# Tuning a minibinder against a Bacteroidota glutathione peroxidase

A tryptophan on a loop was the most distinctive residue at this site on a Bacteroidota glutathione peroxidase, offering a broad aromatic face to a 63-residue helical minibinder. All structures and binding changes described here came from computation, and none was measured.

Target sequence: MKGMKLLIATLVFVACTSATVDTARNAATESIAAKTIYEFSIKALDGSTIDFSKYKGKKILIVNTASKCGFTPQYEGLEKLYEAHKDKLVIIGFPSDNFGGQEYKDDTEISAFCKKNYGVTFPLTTRVDVKGSNTTPVYKYLCNKSENGVLDATISWNFNKFIIDENGNLLAHFDSKVTPDSPELLKYLN

Starting binder: MSEEEVRRLRERAFEALRRGDLREYYRLFYEWFDAIGDDEELRDREDPYQERFSEELIRRRRR

Predicted starting complex, target first:
């Protein structure tokens, strides 16, 4: 009688340990599953909400931007690309001062600058961080393979680009020097 | 990449921009940007010129 109670108690202890490990392993497996861009929303410069799930069926080109940068003329190429493809493509700019402090602090100034100087018509978010401890959730997703299932990326400077497919999955990342009209980028849009 | 080479690239980029040679300007701008790389001392010294490039580009668009 005492030997069987001890054996039962030992088995219960081992079973509890195994169940705990299995639970942790299952949780880790579930956390590995790739997300899509459609899980995110963010406030736009105009005060509206950008809900990424509304772009299902379109490609999405995401660009971190700045108003006071030598790459800022890429806004013109982005606008041309947007106008040429807007039935199939959304472009979303993420203004940031993380690289050289080359952006206005005030969202009103960002909006006025982009409209006045480059005629930007595609959506821009509020000013965000794209690197460091306060990185906006969209950029945490874009930069970490553990979230996007595809690649790890480092934002090297202003005007890095990401392309998202029509199902909300990350396709590619491009450096600042890859212009909106480059064949390298355009092949993802056809 | 030396500080002097970075300075020469920047100066050539400004000259190309002022004469309206945008193709040459962008070539030199990208070379200048790459030459700075991750060097923090060069980055601190040279990055303020990015706003000056932006200002000149805007001035030319208004022509």
């Amino acid at each position: 009688m005492k030997g069987m109670k001890l054996l039962i108690a030992t088995l219960v202890f081992v079973a509890c340990t195994s169940a705990t490990v299995d639970t942790a392993r299952n949780a880790a497996t579930e956390s590995i599953a790739a997300k899509t861009i459609y899980e995110f929303s963010i406030k736009a410069l105009d005060g509206s909400t950008i809900d990424f799930s509304k772009y299902k069926g379109k490609k999405i080109l995401i660009v971190n931007t700045a108003s006071k940068c030598g790459f800022t003329p890429q806004y013109e190429g982005l606008e041309k690309l947007y106008e040429a493809h807007k039935d199939k493509l959304v472009i979303i700019g993420f203004p940031s001062d993380n690289f050289g402090g080359q952006e206005y602090k005030d969202d009103t100034e960002i909006s006025a600058f982009c409209k006045k100087n480059y005629g930007v018509t595609f959506p821009l978010t509020t000013r965000v961080d794209v690197k460091g401890s306060n990185t906006t959730p969209v950029y945490k997703y874009l930069c970490n393979k553990s979230e996007n299932g595809v690649l790890d990326a480092t934002i090297s400077w202003n005007f890095n680009k990401f392309i998202i497919d029509e199902n909300g999955n990350l396709l590619a990342h491009f450096d600042s020097k890859v212009t909106p009209d480059s064949p390298e980028l355009l092949k993802y849009l056809n | 990449m030396s500080e002097e080479e970075v300075r020469r690239l920047r100066e050539r980029a400004f000259e190309a921009l002022r004469r309206g040679d945008l193709r040459e300007y962008y070539r030199l701008f990208y070379e200048w940007f790459d030459a700075i790389g991750d060097d923090e001392e060069l980055r601190d010294r040279e990055d303020p010129y990015q706003e000056r490039f932006s200002e000149e580009l805007i001035r030319r668009r208004r022509r």

At the start, binder helix 2 lay against the target's Phe71, Trp157 and Lys177, and helix 3 also reached Trp157. Helix 4 ran from the target loop around Lys68 to Glu76, Phe113 and Tyr118. Each design was built on the best one so far, called the baseline, and compared with it. All mutations were in the binder.

## Design 1: R43V+Q50M

The predicted effect of R43V+Q50M was negative. In the baseline, Arg43 on binder helix 3 rested against target Trp157. Gln50 on helix 4 touched the target's Cys69, Gln102 and Trp157 and hydrogen-bonded to its Gly70 backbone.

The variant could not be placed reliably, so its contacts were unknown. Valine has less reach than arginine and methionine lacks glutamine's amide, so either change could have been responsible.

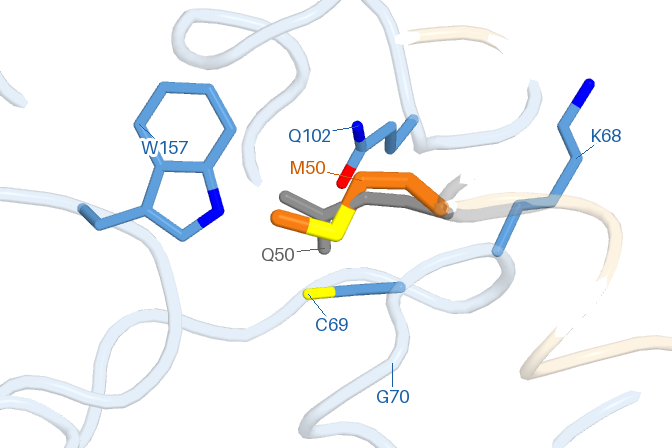
Q50M, with the old side chain in gray, the new one in orange, and target Lys68, Cys69, Gly70, Gln102 and Trp157 in blue. Each close-up shows one of several predicted models, with close polar atoms joined by dashes; some don't hold up in repeat predictions, and the text doesn't count them.

## Design 2: D34L

D34L underperformed in silico. Asp34 on binder helix 2 had formed a salt bridge with target Lys177. Leucine is similarly branched but uncharged, so losing that pairing was a plausible cause, although there was no dependable model of the complex to check.

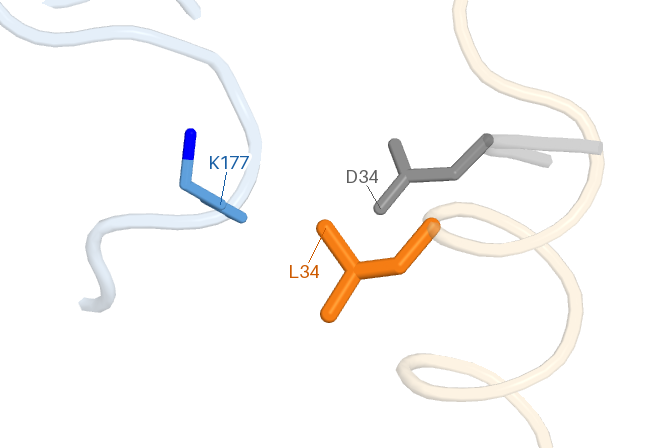
D34L beside target Lys177.

## Design 3: R62E

R62E was predicted to be neutral. Near the end of binder helix 4, Arg62 had sat close to another positive charge, target Lys116. Glutamate removed that clash of charges but only grazed the target's Lys116 and Asn117. The position was probably too peripheral to matter much, and the starting design remained the baseline.

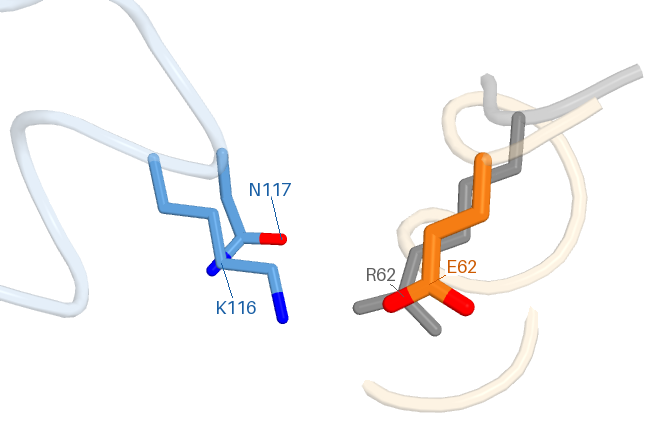
R62E with target Lys116 and Asn117.

## Design 4: A35V+R43Q

With A35V+R43Q, the modelled interface improved. Position 35 on binder helix 2 had no consistent target contact before or after. Gln43 kept the contact with target Trp157, added packing against Phe99, and hydrogen-bonded to the Ser156 backbone. Its own backbone also bonded to that of target Gly100.

Elsewhere, binder Asp44 gained a salt bridge with target Lys131, while binder Phe33 and Ile36 reached target Lys177 and Trp157, respectively. Binder Asp47 left target Trp157, and binder Gln50 gave up its contacts with target Cys69 and Gly70. The shorter, neutral glutamine may have let helix 3 settle against the target loops, though a contribution from Val35 could not be excluded. Both mutations were carried forward.

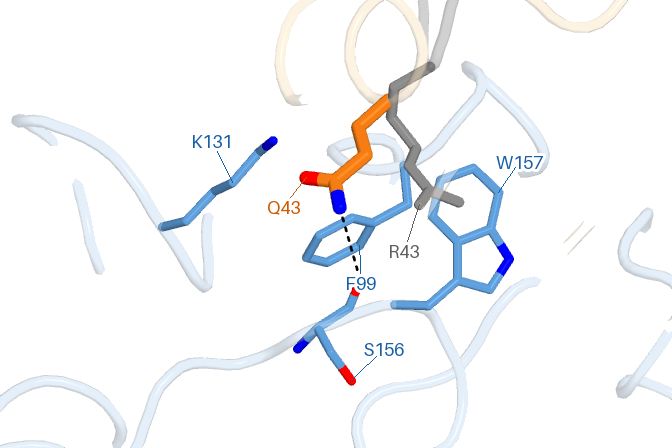
R43Q, with the old binder overlaid on the new pose, near target Phe99, Lys131, Ser156 and Trp157.

## Design 5: I36Y+R45T+Q50W

I36Y+R45T+Q50W was predicted to be strongly deleterious. Binder Ile36 had leaned on target Trp157, and Arg45, in a binder loop, had brushed target Gly100 and Gly101. Binder Gln50 by now hydrogen-bonded to target Lys68 and the Gly101 backbone.

No trustworthy pose emerged. Two large aromatics might have overcrowded the interface, but this design could not separate their effects from that of the loop mutation.

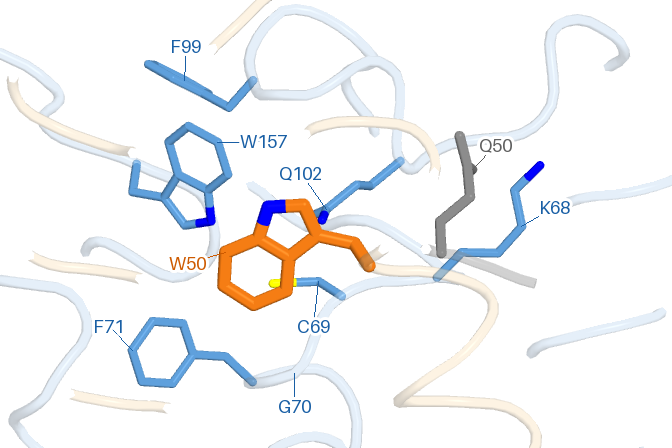
Q50W, with the variant overlaid on the earlier pose, among target residues including Lys68, Phe71, Gln102 and Trp157.

## Design 6: F33H+Q43R

The modelled interface deteriorated with F33H+Q43R. On binder helix 2, His33 still touched target Phe71 and Trp157 but no longer reached Lys177. The restored Arg43 contacted only target Trp157, losing the Phe99 packing and the hydrogen bonds to the target backbone.

The salt bridge from binder Asp44 to target Lys131 also disappeared, while binder Gln50 regained its original contacts with target Cys69 and Gly70. This looked like a return toward the starting arrangement, although the more polar histidine may have carried its own cost.

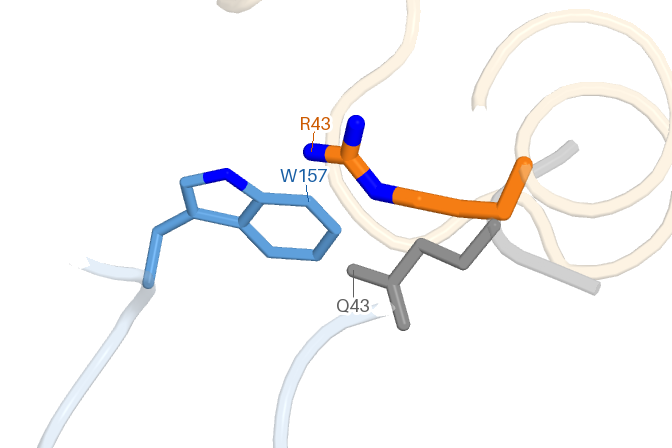
Q43R beside target Trp157, with the old binder superimposed on the new pose.

## Design 7: Y30W

Y30W had a negative predicted effect. Both tyrosine and tryptophan at this helix 2 position lay against the target's Phe71 and Lys177, so the contacts did not explain the difference. The larger ring may simply have fitted less comfortably.

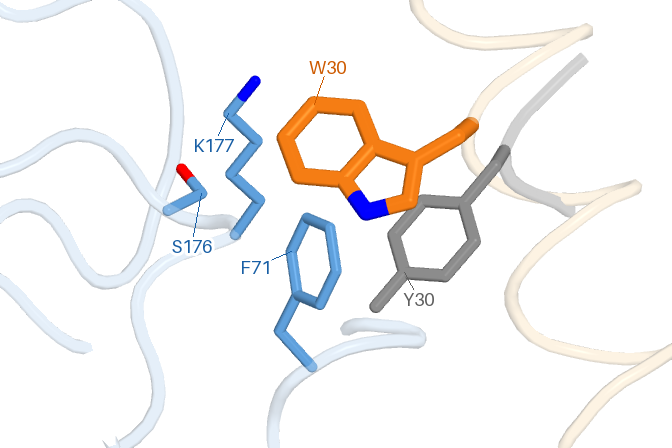
Y30W with target Phe71, Ser176 and Lys177.

## Design 8: Q50F

Q50F underperformed badly in silico. Binder Gln50 had nestled against target Lys68 and Gln102, with hydrogen bonds to Lys68 and the Gly101 backbone. A phenyl ring cannot supply those bonds, and the variant had no credible docked arrangement. Together with the earlier methionine and tryptophan designs, this single mutation suggested that the spot suited a polar amide better than a hydrophobic group.

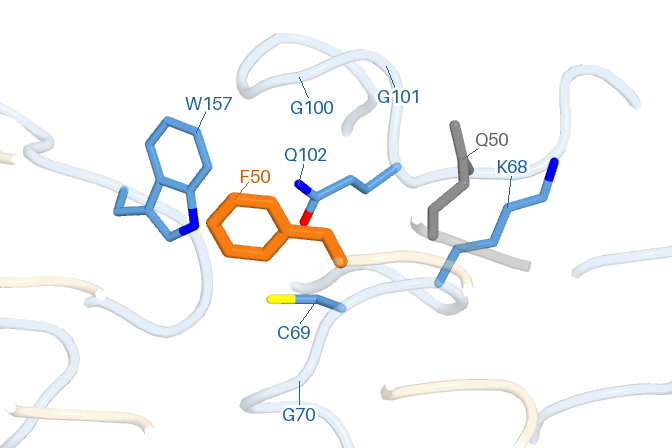
Q50F near the target's Lys68 to Gly70, Gly100 to Gln102, and Trp157.

## Design 9: Y26F

For Y26F, the predicted effect was strongly negative. Tyr26 on binder helix 2 had made only glancing contact with target Gly70 and Pro73, yet removing its hydroxyl left the binder's placement uncertain. Such light contacts did not account for so large a change.

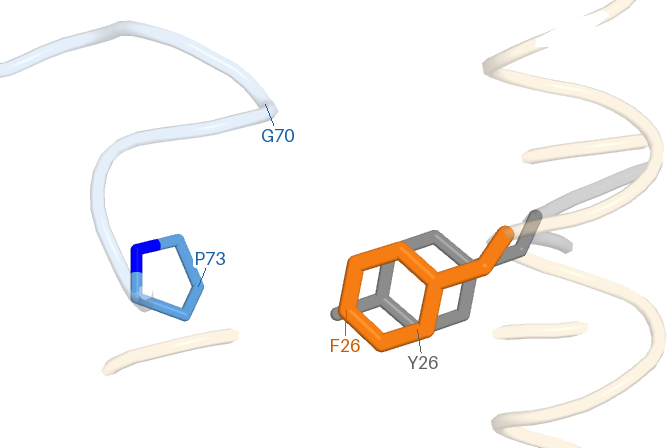
Y26F next to target Gly70 and Pro73.

## Design 10: R45T

R45T alone made the modelled interface deteriorate sharply. Binder Arg45 had only skimmed target Gly100 and Gly101, and Thr45 made no lasting contact. Nearby, however, binder Asp47 lost its packing and backbone hydrogen bond with target Gly100, along with its hydrogen bond to Gln102.

A beta-branched threonine may have altered the shape of the binder loop. This also meant that the aromatics in design 5 need not have been solely to blame.

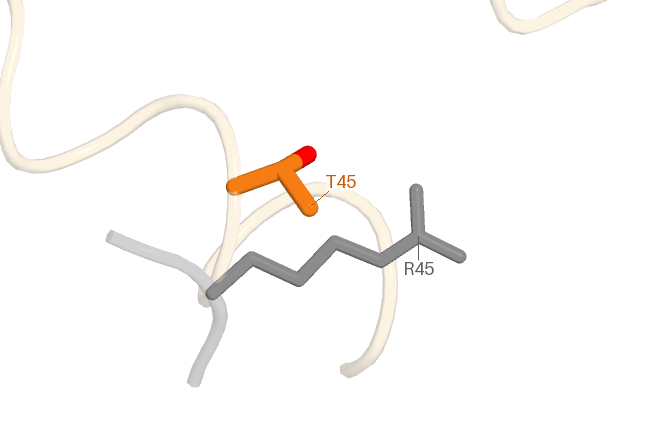
R45T, with the old binder overlaid on the new pose and no target residue close enough to draw.

## Design 11: F33V

F33V was predicted to be beneficial. Binder Phe33 had contacted the target's Phe71, Trp157 and Lys177, whereas valine kept just the two aromatic partners. A compact hydrophobic group may have fitted against those rings more easily than another ring did. Val33 joined the baseline.

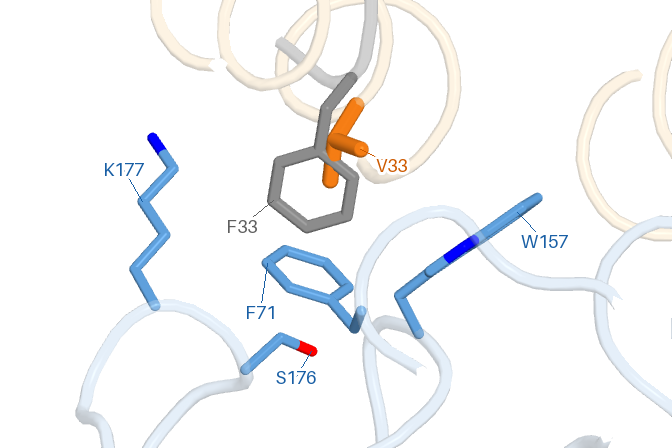
F33V with target Phe71, Trp157, Ser176 and Lys177.

## Design 12: Y25K+W32E+F53I

Y25K+W32E+F53I outperformed the baseline in silico. On binder helix 2, Tyr25 had lightly touched target Gly70, and Trp32 had rested on target Trp157. Neither replacement held a target contact, and position 53 on helix 4 had none before or after.

Binder Gln43 traded a hydrogen bond to target Lys131 for packing against it, and binder Asp47 lost its hold on target Gly100. These contacts offered no clear explanation for the gain. Removing three aromatics might have changed how the binder's helices sat together, but no single mutation could be credited. All three were kept.

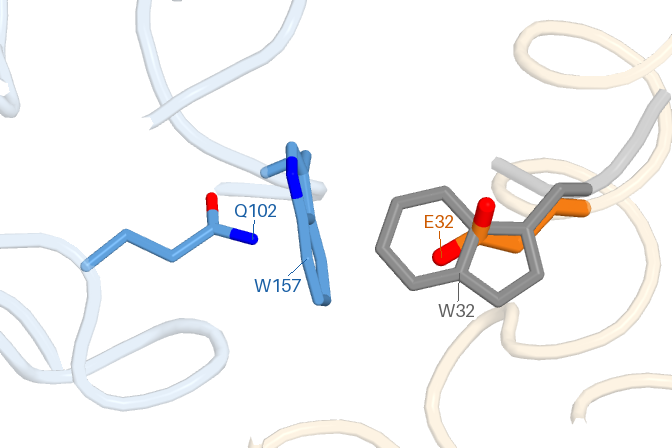
W32E near target Gln102 and Trp157.

## Design 13: V33L+Q43R+E51K

V33L+Q43R+E51K had a large negative predicted effect. Glu51 on binder helix 4 had formed a salt bridge with target Lys68, whereas Lys51 made no stable contact. Binder Leu33 touched target Phe71 and Trp157, where valine in this baseline touched only Trp157. Binder Arg43 kept most of glutamine's contacts but lost target Lys131, which gained a salt bridge with binder Glu40.

Reversing the charge beside target Lys68 was an obvious suspect, though the other two mutations could have contributed.

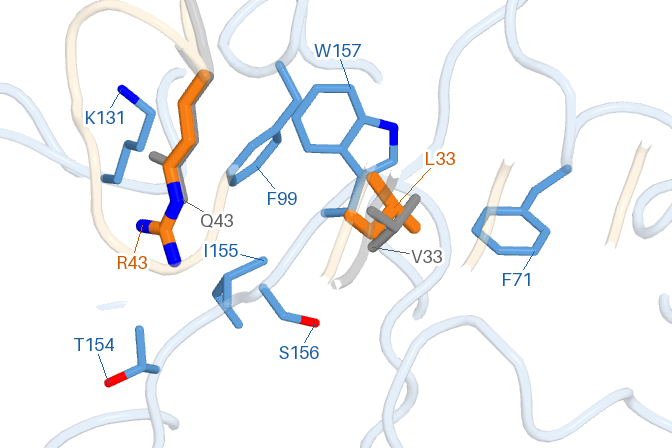
Q43R and V33L with target Phe71, Phe99, Lys131 and Thr154 to Trp157.

## Design 14: F29G+D34T

The helix 2 pair F29G+D34T was predicted to be highly deleterious. Binder Phe29 had covered target Gly70 and Phe71, while binder Asp34 no longer had a regular target partner. The variant could not be positioned with confidence. Glycine removes the ring and tends to destabilize helices, making F29G the likelier cause, but it was not tried alone.

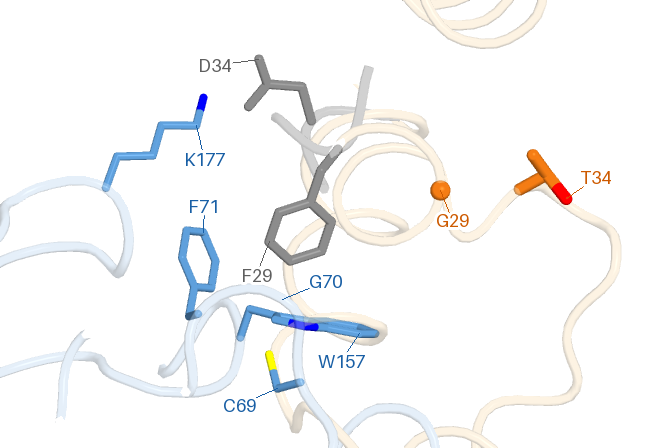
F29G+D34T, with the variant overlaid on the earlier pose, near target Cys69, Gly70, Phe71, Trp157 and Lys177.

## Design 15: E46N

E46N improved the modelled interface. Both side chains at this binder loop position made only marginal contact with target Gly100 and Gly101. The change appeared next door, where binder Asp47 recovered its packing and backbone hydrogen bond with target Gly100 and its hydrogen bond to Gln102. Asparagine readily adopts turn conformations, so it may have helped the loop present Asp47. The mutation was kept.

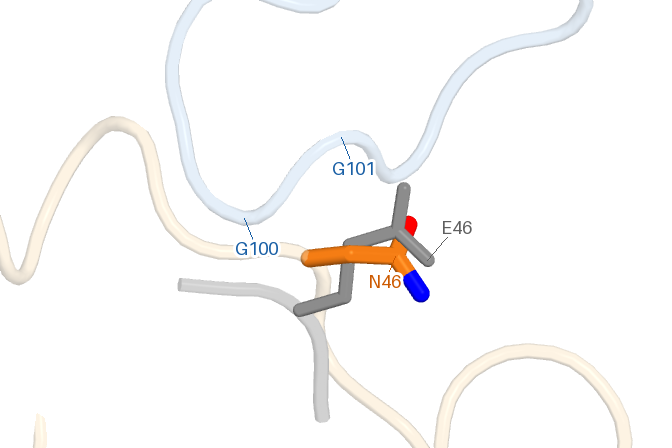
E46N beside target Gly100 and Gly101.

## What the predictions favored

Design 15 was the best overall, carrying Y25K+W32E+F33V+A35V+R43Q+E46N+F53I. It far outperformed the start in silico, and its interface was predicted with confidence.

Final binder: MSEEEVRRLRERAFEALRRGDLREKYRLFYEEVDVIGDDEELQDRNDPYQERISEELIRRRRR

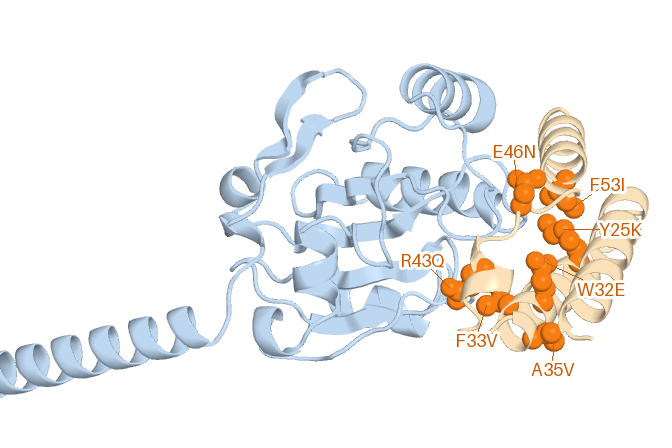
The whole final complex, with the target in pale blue, the binder in pale orange, and side chains that differ from the start as orange spheres.

The predictions favored a hydrophobic helix 2 face over the target's Phe71 and Trp157, with aromatic Tyr26, Phe29 and Tyr30 followed by the smaller Val33 and Ile36. On helix 4, binder Leu57 and Ile58 supplied further packing against target Pro73 and Phe113, respectively.

Around the target's loops, they favored polar residues. Binder Gln43 and Asp47 made backbone hydrogen bonds with target Gly100, while binder Gln50 bonded to target Lys68 and Gly101. Salt bridges joined binder Asp44, Glu51 and Arg61 to target Lys131, Lys68 and Glu76, respectively. Binder Arg45 and Asn46 mattered despite little direct contact, probably by shaping their loop.

The single mutations argued against phenylalanine at binder positions 26 and 50, tryptophan at 30, threonine at 45 and, in the starting design, leucine at 34. Less certainly, since they were only introduced in combinations, the predictions also disfavored glycine at 29, arginine at 43 and lysine at 51.